# Fitting a Helical Minibinder to Nuf2

How can a small protein cover a long strip of nonpolar side chains while accommodating the charges around it? That is the problem posed by this largely helical site on the Nuf2 DHR10-like domain-containing protein of Phaeosphaeria nodorum. The binder has 71 residues and meets the site with two helices.

Target sequence, possibly one domain of the protein: MDRKYDFGRAEAKAATFREAAEAVISNLNSARQKREDLIQQADRITAVKEEKRLLDLELEKIESSTSARQVKDRAATKPDAEKKKQEYRKKKEEKGKEIADKRRELENLERKYERDRRTLEEVESCIDELQNALAAYRAWLDNNE

Starting binder: SDDDEFDKLAKELEELFEEEDDIAEEIKKLKKELKENPDDKDKILDRIEKLIRKRFNIMFKIFDKIKNFLQ

Predicted structure:
């Protein structure tokens, strides 16, 4: 062993980088799909937030309507007043259910977005670390045993 | 389209992995020759050194292609 570097150590390093490359490649198509999916997920989250905002405004209008208060107090007959009161409650319940459904959809979308974002960051960070390690090892080979 | 990009990358990586495999086999052969022909030690070790440097250059290419694909 009169040479500057240990061939056994260099071969072991090459095998380590080969294994790391294979592990990254096995996740690579999924990682790219996740990047493309993140763009669509962000757009969907924005759309669902706007839909919920509009539903919240609709409920606010239902609850604060002067016409709705006037109908409760001044219906022409008692059966009419009770019927309009039921229609008001049903409309309010239906809108409340729509809002709750949108809130749940938004929570699910945001959880999936966060998971996919973390997975992609982990893959990208792993690749950067491996490239840095590879560059450092090449510099060592050029200057050492 | 998108699957086509991954298929092109997979083919390019397969070629690079195959080249790396061939180099690993040549190094294995040279190690056997070193044991059988100690009088040729320096010549055989020089060849092994060049092959190891070539292996690492192939690894640089592989990681560059992976990183570019993810951008």
């Amino acid at each position: 062993m009169d040479r500057k570097y240990d061939f056994g150590r260099a071969e072991a390093k090459a095998a380590t980088f080969r294994e790391a490359a294979e592990a990254v490649i096995s996740n690579l198509n999924s990682a790219r799909q996740k990047r493309e999916d993140l763009i669509q997920q962000a757009d969907r989250i924005t759309a669902v937030k706007e839909e919920k905002r509009l539903l919240d405004l609709e409920l606010e209008k239902i609850e604060s309507s002067t016409s709705a208060r006037q109908v409760k107090d001044r219906a022409a007959t008692k059966p009419d007043a009770e019927k309009k009161k039921q229609e008001y409650r049903k409309k309010k319940e239906e809108k409340g259910k729509e809002i709750a459904d949108k809130r749940r959809e938004l929570e699910n979308l945001e959880r999936k977005y966060e998971r996919d974002r973390r997975t992609l960051e982990e893959v990208e960070s792993c690749i950067d670390e491996l490239q840095n390690a590879l560059a450092a090892y090449r510099a060592w080979l050029d200057n050492n045993e | 389209s998108d699957d086509d990009e991954f298929d092109k990358l997979a083919k390019e990586l397969e070629e690079l992995f195959e080249e790396e495999d061939d180099i690993a086999e040549e190094i294995k052969k040279l190690k056997k020759e070193l044991k059988e022909n100690p009088d040729d030690k320096d010549k055989i070790l020089d060849r092994i050194e060049k092959l190891i440097r070539k292996r690492f250059n192939i690894m640089f290419k592989i990681f560059d292609k992976i990183k570019n694909f993810l951008q």

All structures and shifts in binding described here are a computer model's predictions, not laboratory observations. Each design is made from the best one so far, the incumbent, and compared with it.

## 1. F60Y

Binder Phe60, on helix 2, rests against target Leu134, Ala135 and Arg138. What does adding a hydroxyl through F60Y do?

The design scores above the start and becomes the incumbent. Tyr60 keeps only Leu134, while binder Ile52 gains contacts with target Tyr137 and Trp140. The benefit may come from the helix settling differently.

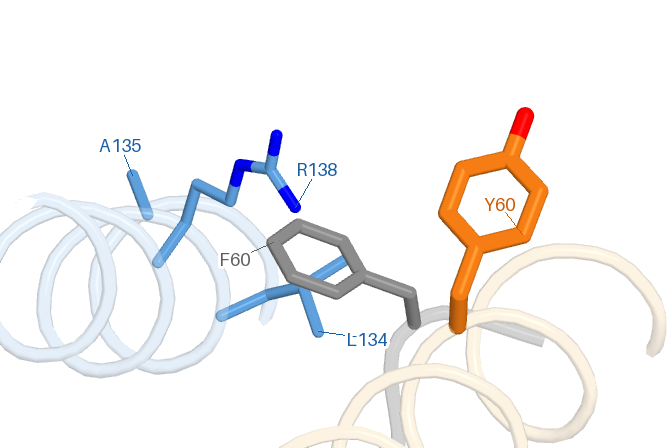
F60Y beside target Leu134, Ala135 and Arg138, with the old side chain gray, the new one orange and target residues blue. Throughout, dashed lines are the polar contacts of just the one model drawn; a bond that most other predictions lack is treated as absent in the text.

## 2. A10M+M59F

Binder Ala10 has no lasting contact, and Met59 lies against target Ala14, Phe17, Leu134 and Tyr137. How does enlarging both fare?

The calculation is indifferent, and the incumbent stays. Met10 reaches target Ile25, and Phe59 trades Tyr137 for Arg18. Gains may be offset by losses, including binder Ile52's contacts with target Tyr137.

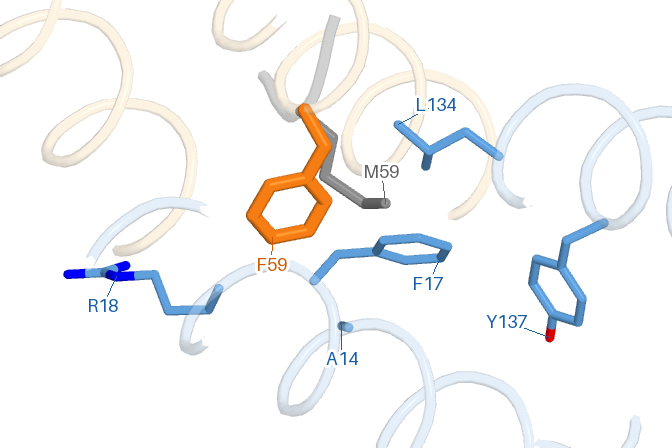
M59F among target Ala14, Phe17, Arg18, Leu134 and Tyr137.

## 3. E5Q

On helix 1, binder Glu5 forms a salt bridge with target Arg32. What happens when E5Q removes its charge?

The design scores level with the incumbent and is not kept. Gln5 hydrogen-bonds to the same arginine, so a neutral polar partner appears sufficient.

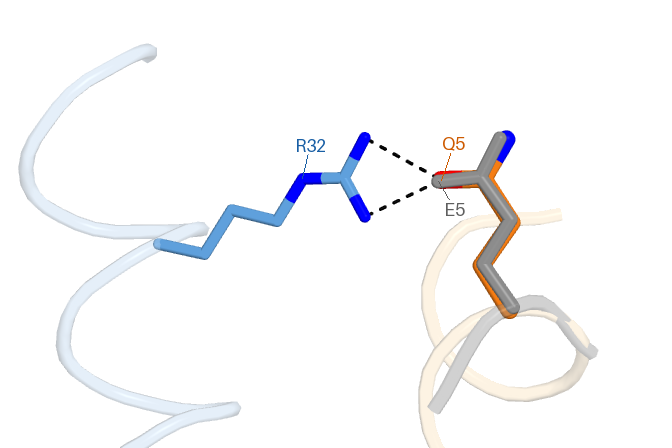
E5Q next to target Arg32.

## 4. F6Y+I52L

Binder Phe6 touches target Asn29, while Ile52 sits among target Phe7, Ala10, Tyr137 and Trp140. How do these two conservative changes compare with the incumbent?

The calculation favors the pair, which joins F60Y in the new incumbent. Tyr6 keeps Asn29 and hydrogen-bonds to the backbone of target Ile25. Leu52 meets target Phe7, Trp140 and Leu141, retaining a backbone hydrogen bond to Tyr137. The added bond or the reshaped packing could be responsible, but neither change is tested alone.

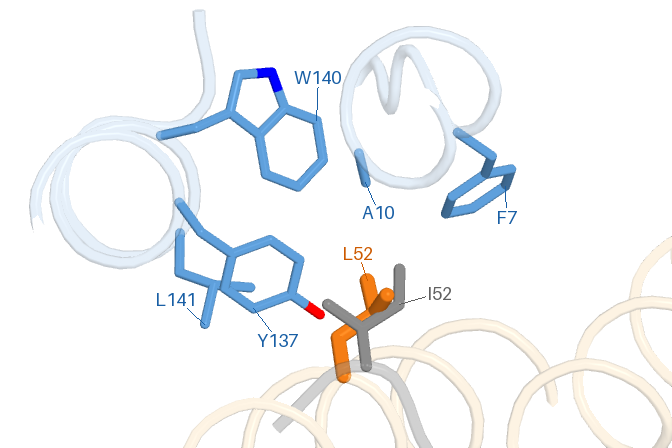
I52L among target Phe7, Ala10, Tyr137, Trp140 and Leu141.

## 5. K41A+L52Q

Binder Lys41 pairs with target Asp2, and Leu52 nestles against target Phe7, Trp140 and Leu141. What follows from trimming the lysine and making position 52 polar?

This design scores far below the incumbent. The binder shifts, Ala41 has no stable partner, and Gln52 only grazes target Glu11. An amide may be costly in that nonpolar cluster, though the lost salt bridge could also contribute.

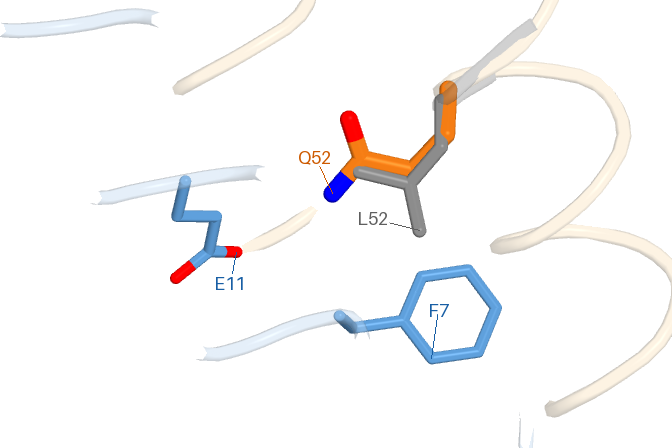
L52Q near target Phe7 and Glu11, with the old binder superimposed on the new pose.

## 6. I66Y+L70Y

Late in helix 2, binder Ile66 contacts target Ala21, Ile25, Leu28, Ile127 and Leu130, and Leu70 contacts target Ala31, Arg32 and Ile127. How does tyrosine at both positions fare?

It is strongly disfavored by the calculation. No reliable placement of the binder emerges, so new contacts cannot be read. Large rings with polar tips plausibly crowd a surface suited to aliphatic side chains.

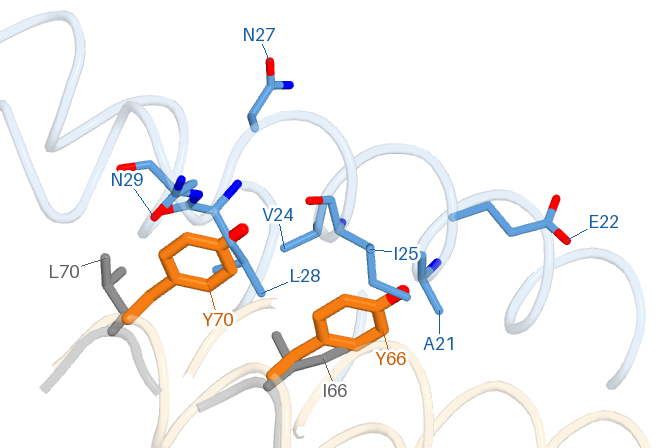
I66Y+L70Y overlaid on the earlier design's pose, near target Ala21, Val24, Ile25 and Leu28.

## 7. E5Q+R53E

Binder Glu5 pairs with target Arg32, while Arg53 touches target Leu141 and pairs with Asp142. What comes of neutralizing the first charge and reversing the second?

The result is about even, leaving the incumbent in place. Gln5 again hydrogen-bonds to Arg32, and Glu53 forms a salt bridge with target Arg138. With both signs of charge nearby, position 53 can apparently switch partners.

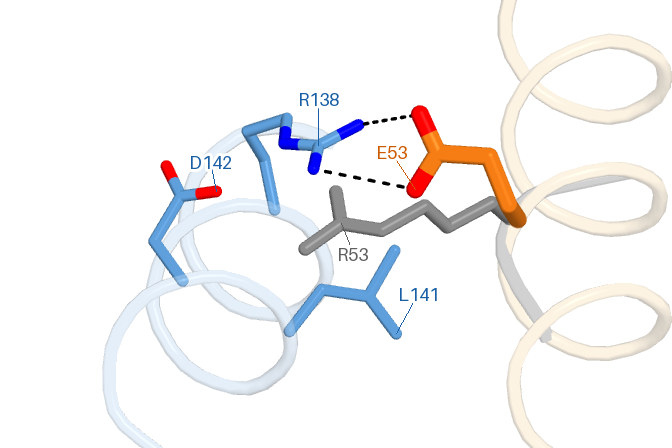
R53E with target Arg138, Leu141 and Asp142.

## 8. D3Y+E20Q

Binder Asp3 hydrogen-bonds to target Asn29, and Glu20 just brushes target Ala14 and Arg18. Does replacing these two acids matter?

The calculation shows no real preference, so neither change is kept. Tyr3 and Gln20 make no persistent contact with the target, suggesting that both positions are peripheral.

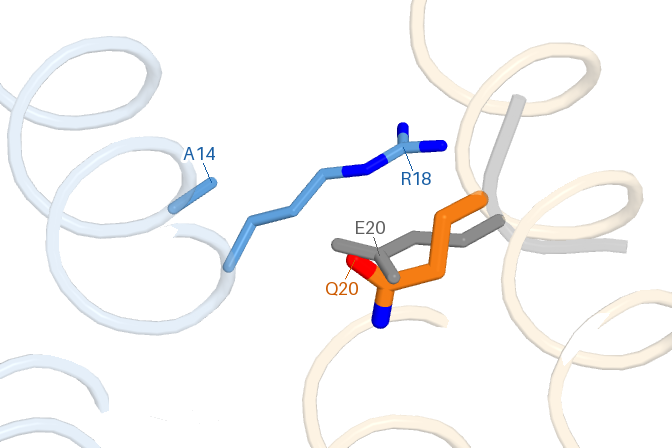
E20Q near target Ala14 and Arg18.

## 9. L52A

Binder Leu52 lies against target Phe7, Trp140 and Leu141. What does cutting it back to a methyl group do?

The design roughly ties with the incumbent, which stays. Ala52 keeps only the backbone hydrogen bond to target Tyr137, but binder Phe56 picks up target Leu141, perhaps compensating. Lost leucine packing alone therefore seems unlikely to explain design 5.

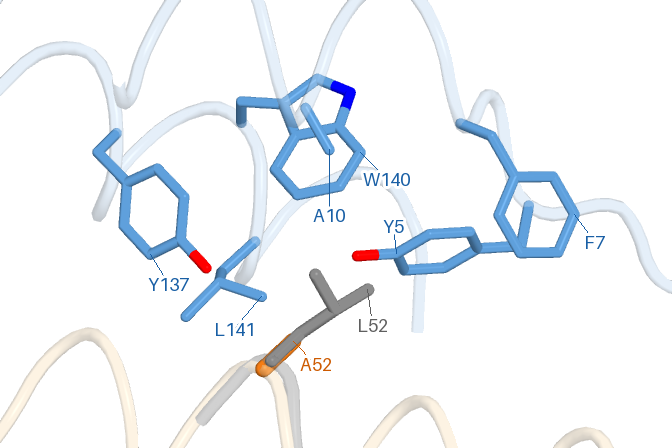
L52A among target Tyr5, Phe7, Ala10, Tyr137, Trp140 and Leu141.

## 10. R53M+R55L

Binder Arg53 contacts target Leu141 and Asp142, and Arg55 leans on target Ala14. How do nonpolar replacements for both arginines compare?

They score about the same and are set aside. Met53 skims target Leu141, and Leu55 skims target Ala14 and Tyr137. As in design 7, the salt bridge to Asp142 looks dispensable.

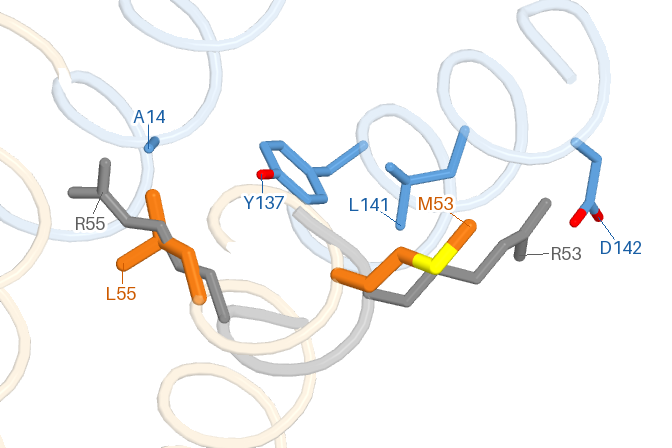
R53M+R55L with target Ala14, Tyr137, Leu141 and Asp142.

## 11. F17Y+L70Y

The binder's Phe17 covers target Arg18 and Ile25, and its Leu70 meets target Ala31, Arg32 and Ile127. What if both become tyrosine?

The pair scores far below the incumbent, and the model cannot place the binder with confidence. L70Y is shared with design 6, which makes bulk at position 70 the leading suspect, although both designs carry a second change.

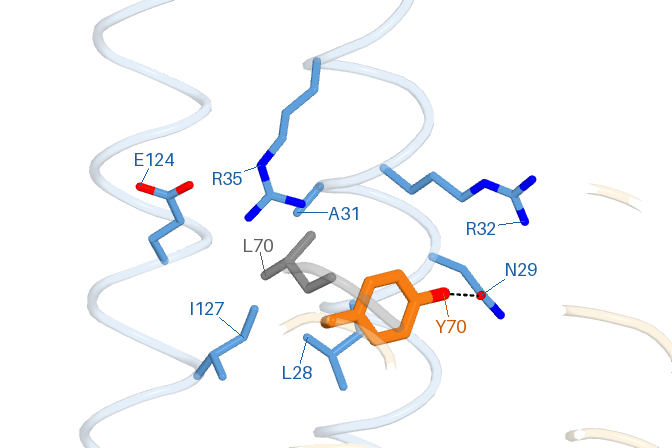
L70Y near target Leu28, Ala31, Arg32, Arg35 and Ile127.

## 12. F56A

In the middle of helix 2, binder Phe56 spans target Leu134, Tyr137 and Arg138. What is the effect of deleting its ring?

The calculation rates the two designs about equally, and the incumbent remains. Ala56 touches only Tyr137, and binder Phe63 loses target Leu134. The contacts do not explain why this costs so little.

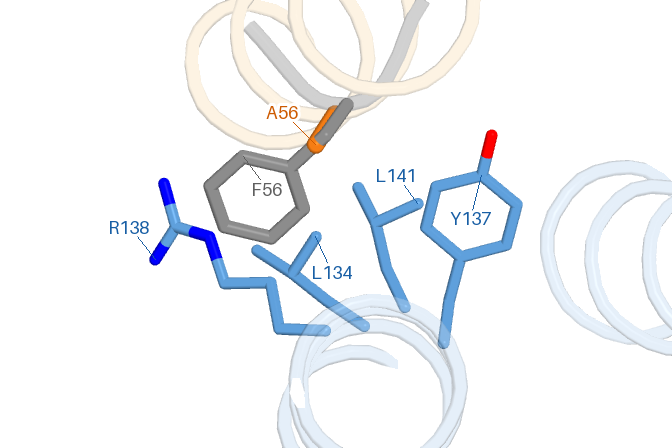
F56A beside target Leu134, Tyr137, Arg138 and Leu141.

## 13. L45I+L52F

Binder Leu45 touches target Tyr5, and Leu52 touches target Phe7, Trp140 and Leu141. How does moving a branch at 45 and adding a ring at 52 turn out?

The combination is disfavored by the calculation. Ile45 meets target Arg3 and Phe7. Phe52 meets target Phe7, Ala10 and Glu11, giving up Trp140, Leu141 and the backbone bond to Tyr137. That rearrangement may be the cost, but either change could drive it.

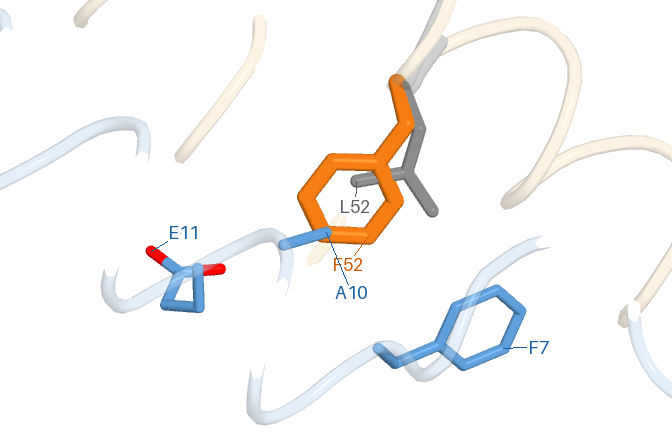
L52F near target Phe7, Ala10 and Glu11, with the old binder superimposed on the new pose.

## 14. R55E+I66F

Binder Arg55 rests on target Ala14, while Ile66 fits among target Ala21, Ile25, Leu28, Ile127 and Leu130. What do a charge reversal and an aromatic ring do together?

They score far below the incumbent. Glu55 hardly reaches target Ala14 and Tyr137, and Phe66 gains target Val24 but loses Ile127. The ring may fit poorly between the target helices, or Glu55 may be repelled by target Glu11; this design cannot separate the two.

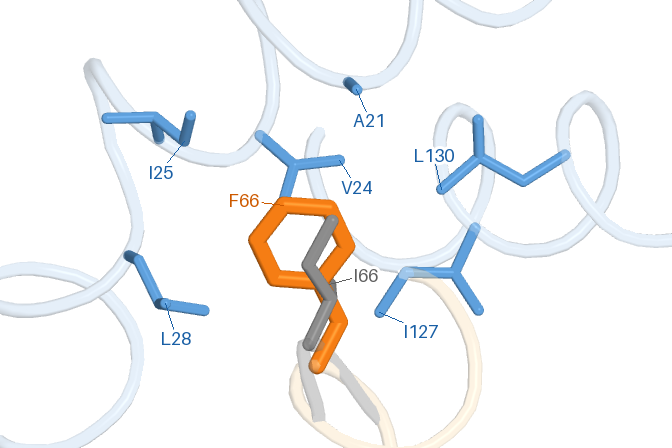
I66F among target Ala21, Val24, Ile25, Leu28, Ile127 and Leu130.

## 15. L52Y

Binder Leu52 contacts target Phe7, Trp140 and Leu141. How does tyrosine fare there as the only change?

It scores on a par with leucine, which is retained. Tyr52 contacts target Phe7, Ala10, Tyr137 and Trp140, hydrogen-bonds to Glu11 and keeps the backbone bond to Tyr137. A ring evidently can fit, so size alone is an unlikely explanation for design 13.

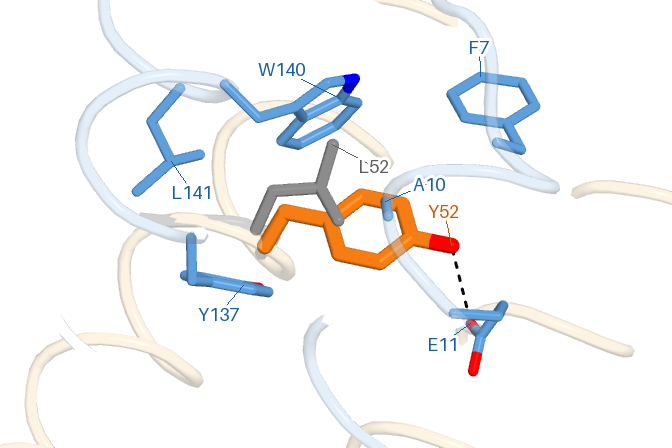
L52Y among target Phe7, Ala10, Glu11, Tyr137, Trp140 and Leu141.

## 16. L70I

Binder Leu70 sits against target Ala31, Arg32 and Ile127, with a backbone hydrogen bond to Arg35. Does its isomer behave differently?

Neither is favored, and the incumbent holds. Ile70 preserves those contacts and adds target Leu28, suggesting that either branching pattern works at this size.

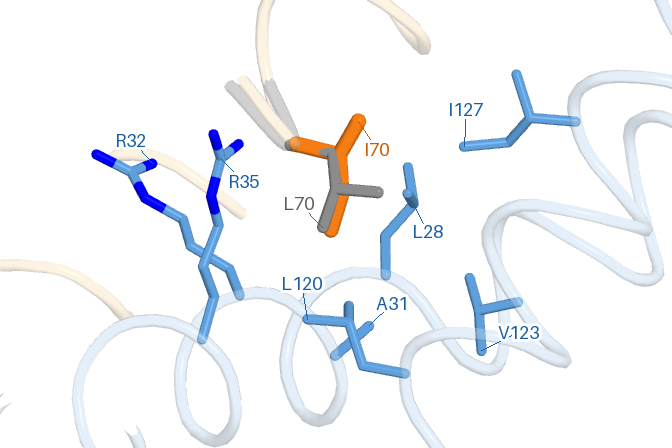
L70I with target Leu28, Ala31, Arg32, Arg35 and Ile127.

## 17. D21K

Binder Asp21, on helix 1, forms a salt bridge with target Arg18. What does reversing this charge do?

D21K scores below the incumbent. Lys21 finds no lasting partner, and binder Ile66 loses target Ala21 and Ile127. The likely cause is that an attraction gives way to a like charge near the arginine, with no substitute pairing such as binder Glu53 finds in design 7.

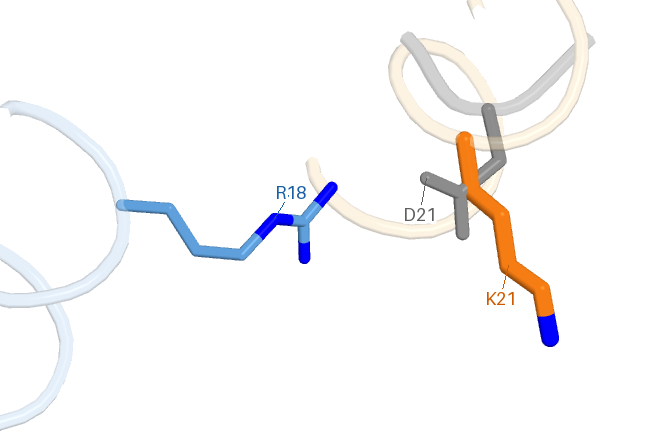
D21K next to target Arg18.

## 18. F56D

Binder Phe56 lies across target Leu134, Tyr137 and Arg138. What happens with a small acid in its place?

The comparison is essentially a draw, and the change is dropped. The binder shifts, with Asp56 hydrogen-bonding to target Tyr5 and touching Leu141. New contacts from binder Asp3 and Tyr6 to target Arg32 may compensate, so the tolerance may depend on that movement.

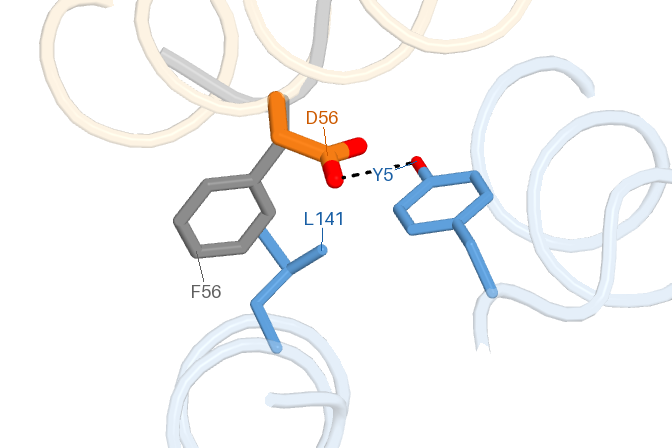
F56D near target Tyr5 and Leu141, with the old binder superimposed on the new pose.

## 19. F69L

Binder Phe69 presses against target Leu28 and Arg32. How does a smaller nonpolar side chain compare?

The calculation disfavors it. Leu69 keeps Leu28 but exchanges the packing against Arg32 for a backbone hydrogen bond, and binder Glu5 loses its salt bridge to that arginine. The flat ring may help hold Arg32 in position.

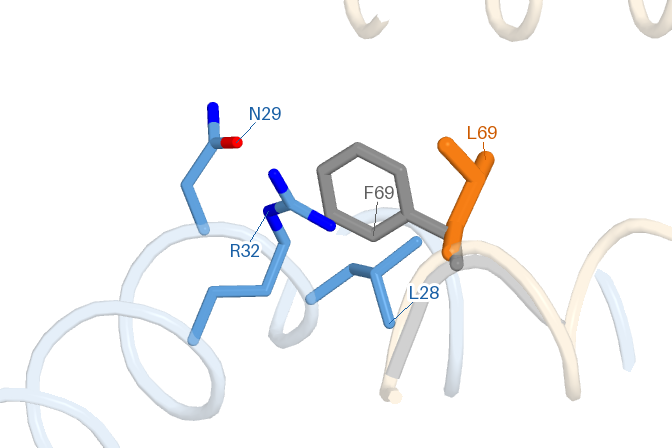
F69L beside target Leu28, Asn29 and Arg32.

## What this target wants from a binder

The best overall is design 4, carrying F6Y+I52L+F60Y. It scores far above the start, and its interface is predicted with confidence.

Final binder: SDDDEYDKLAKELEELFEEEDDIAEEIKKLKKELKENPDDKDKILDRIEKLLRKRFNIMYKIFDKIKNFLQ

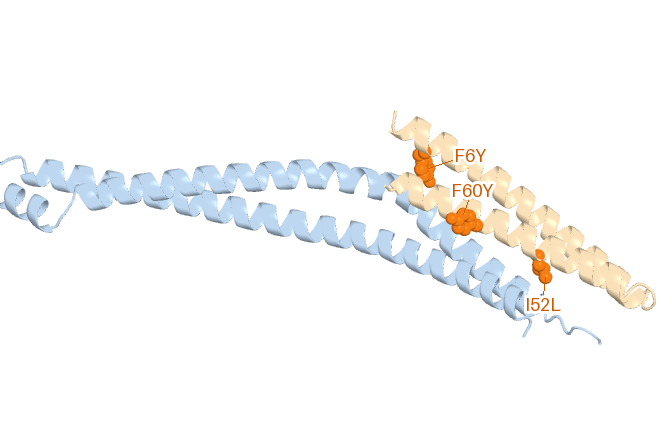
The whole final complex, with the target pale blue, the binder pale orange and the side chains of F6Y+I52L+F60Y as orange spheres.

The predictions favor a nonpolar stripe along binder helix 2. In its middle, Met59, Ile62 and Phe63 gather around target Phe17. Its C-terminal end appears most selective: keep isoleucine at 66, phenylalanine at 69, and leucine or isoleucine at 70. Every design with a ring at 66 or 70 is strongly disfavored, though always alongside another change.

Tyrosine is favored over phenylalanine at binder position 60, the only gain traced to a single change, while Tyr6 and Leu52 are favored as a pair. Position 52 also accepts alanine or tyrosine. The designs with glutamine or phenylalanine there, each with a second change, lose the backbone bond to target Tyr137 and score lower.

On helix 1, binder Leu13 and Phe17 cover target Ile25, and the predictions favor aspartate over lysine at 21, opposite target Arg18. Charges at binder positions 5 and 53 are negotiable, as is the ring at 56, so a prominent modelled contact need not be one on which predicted binding depends.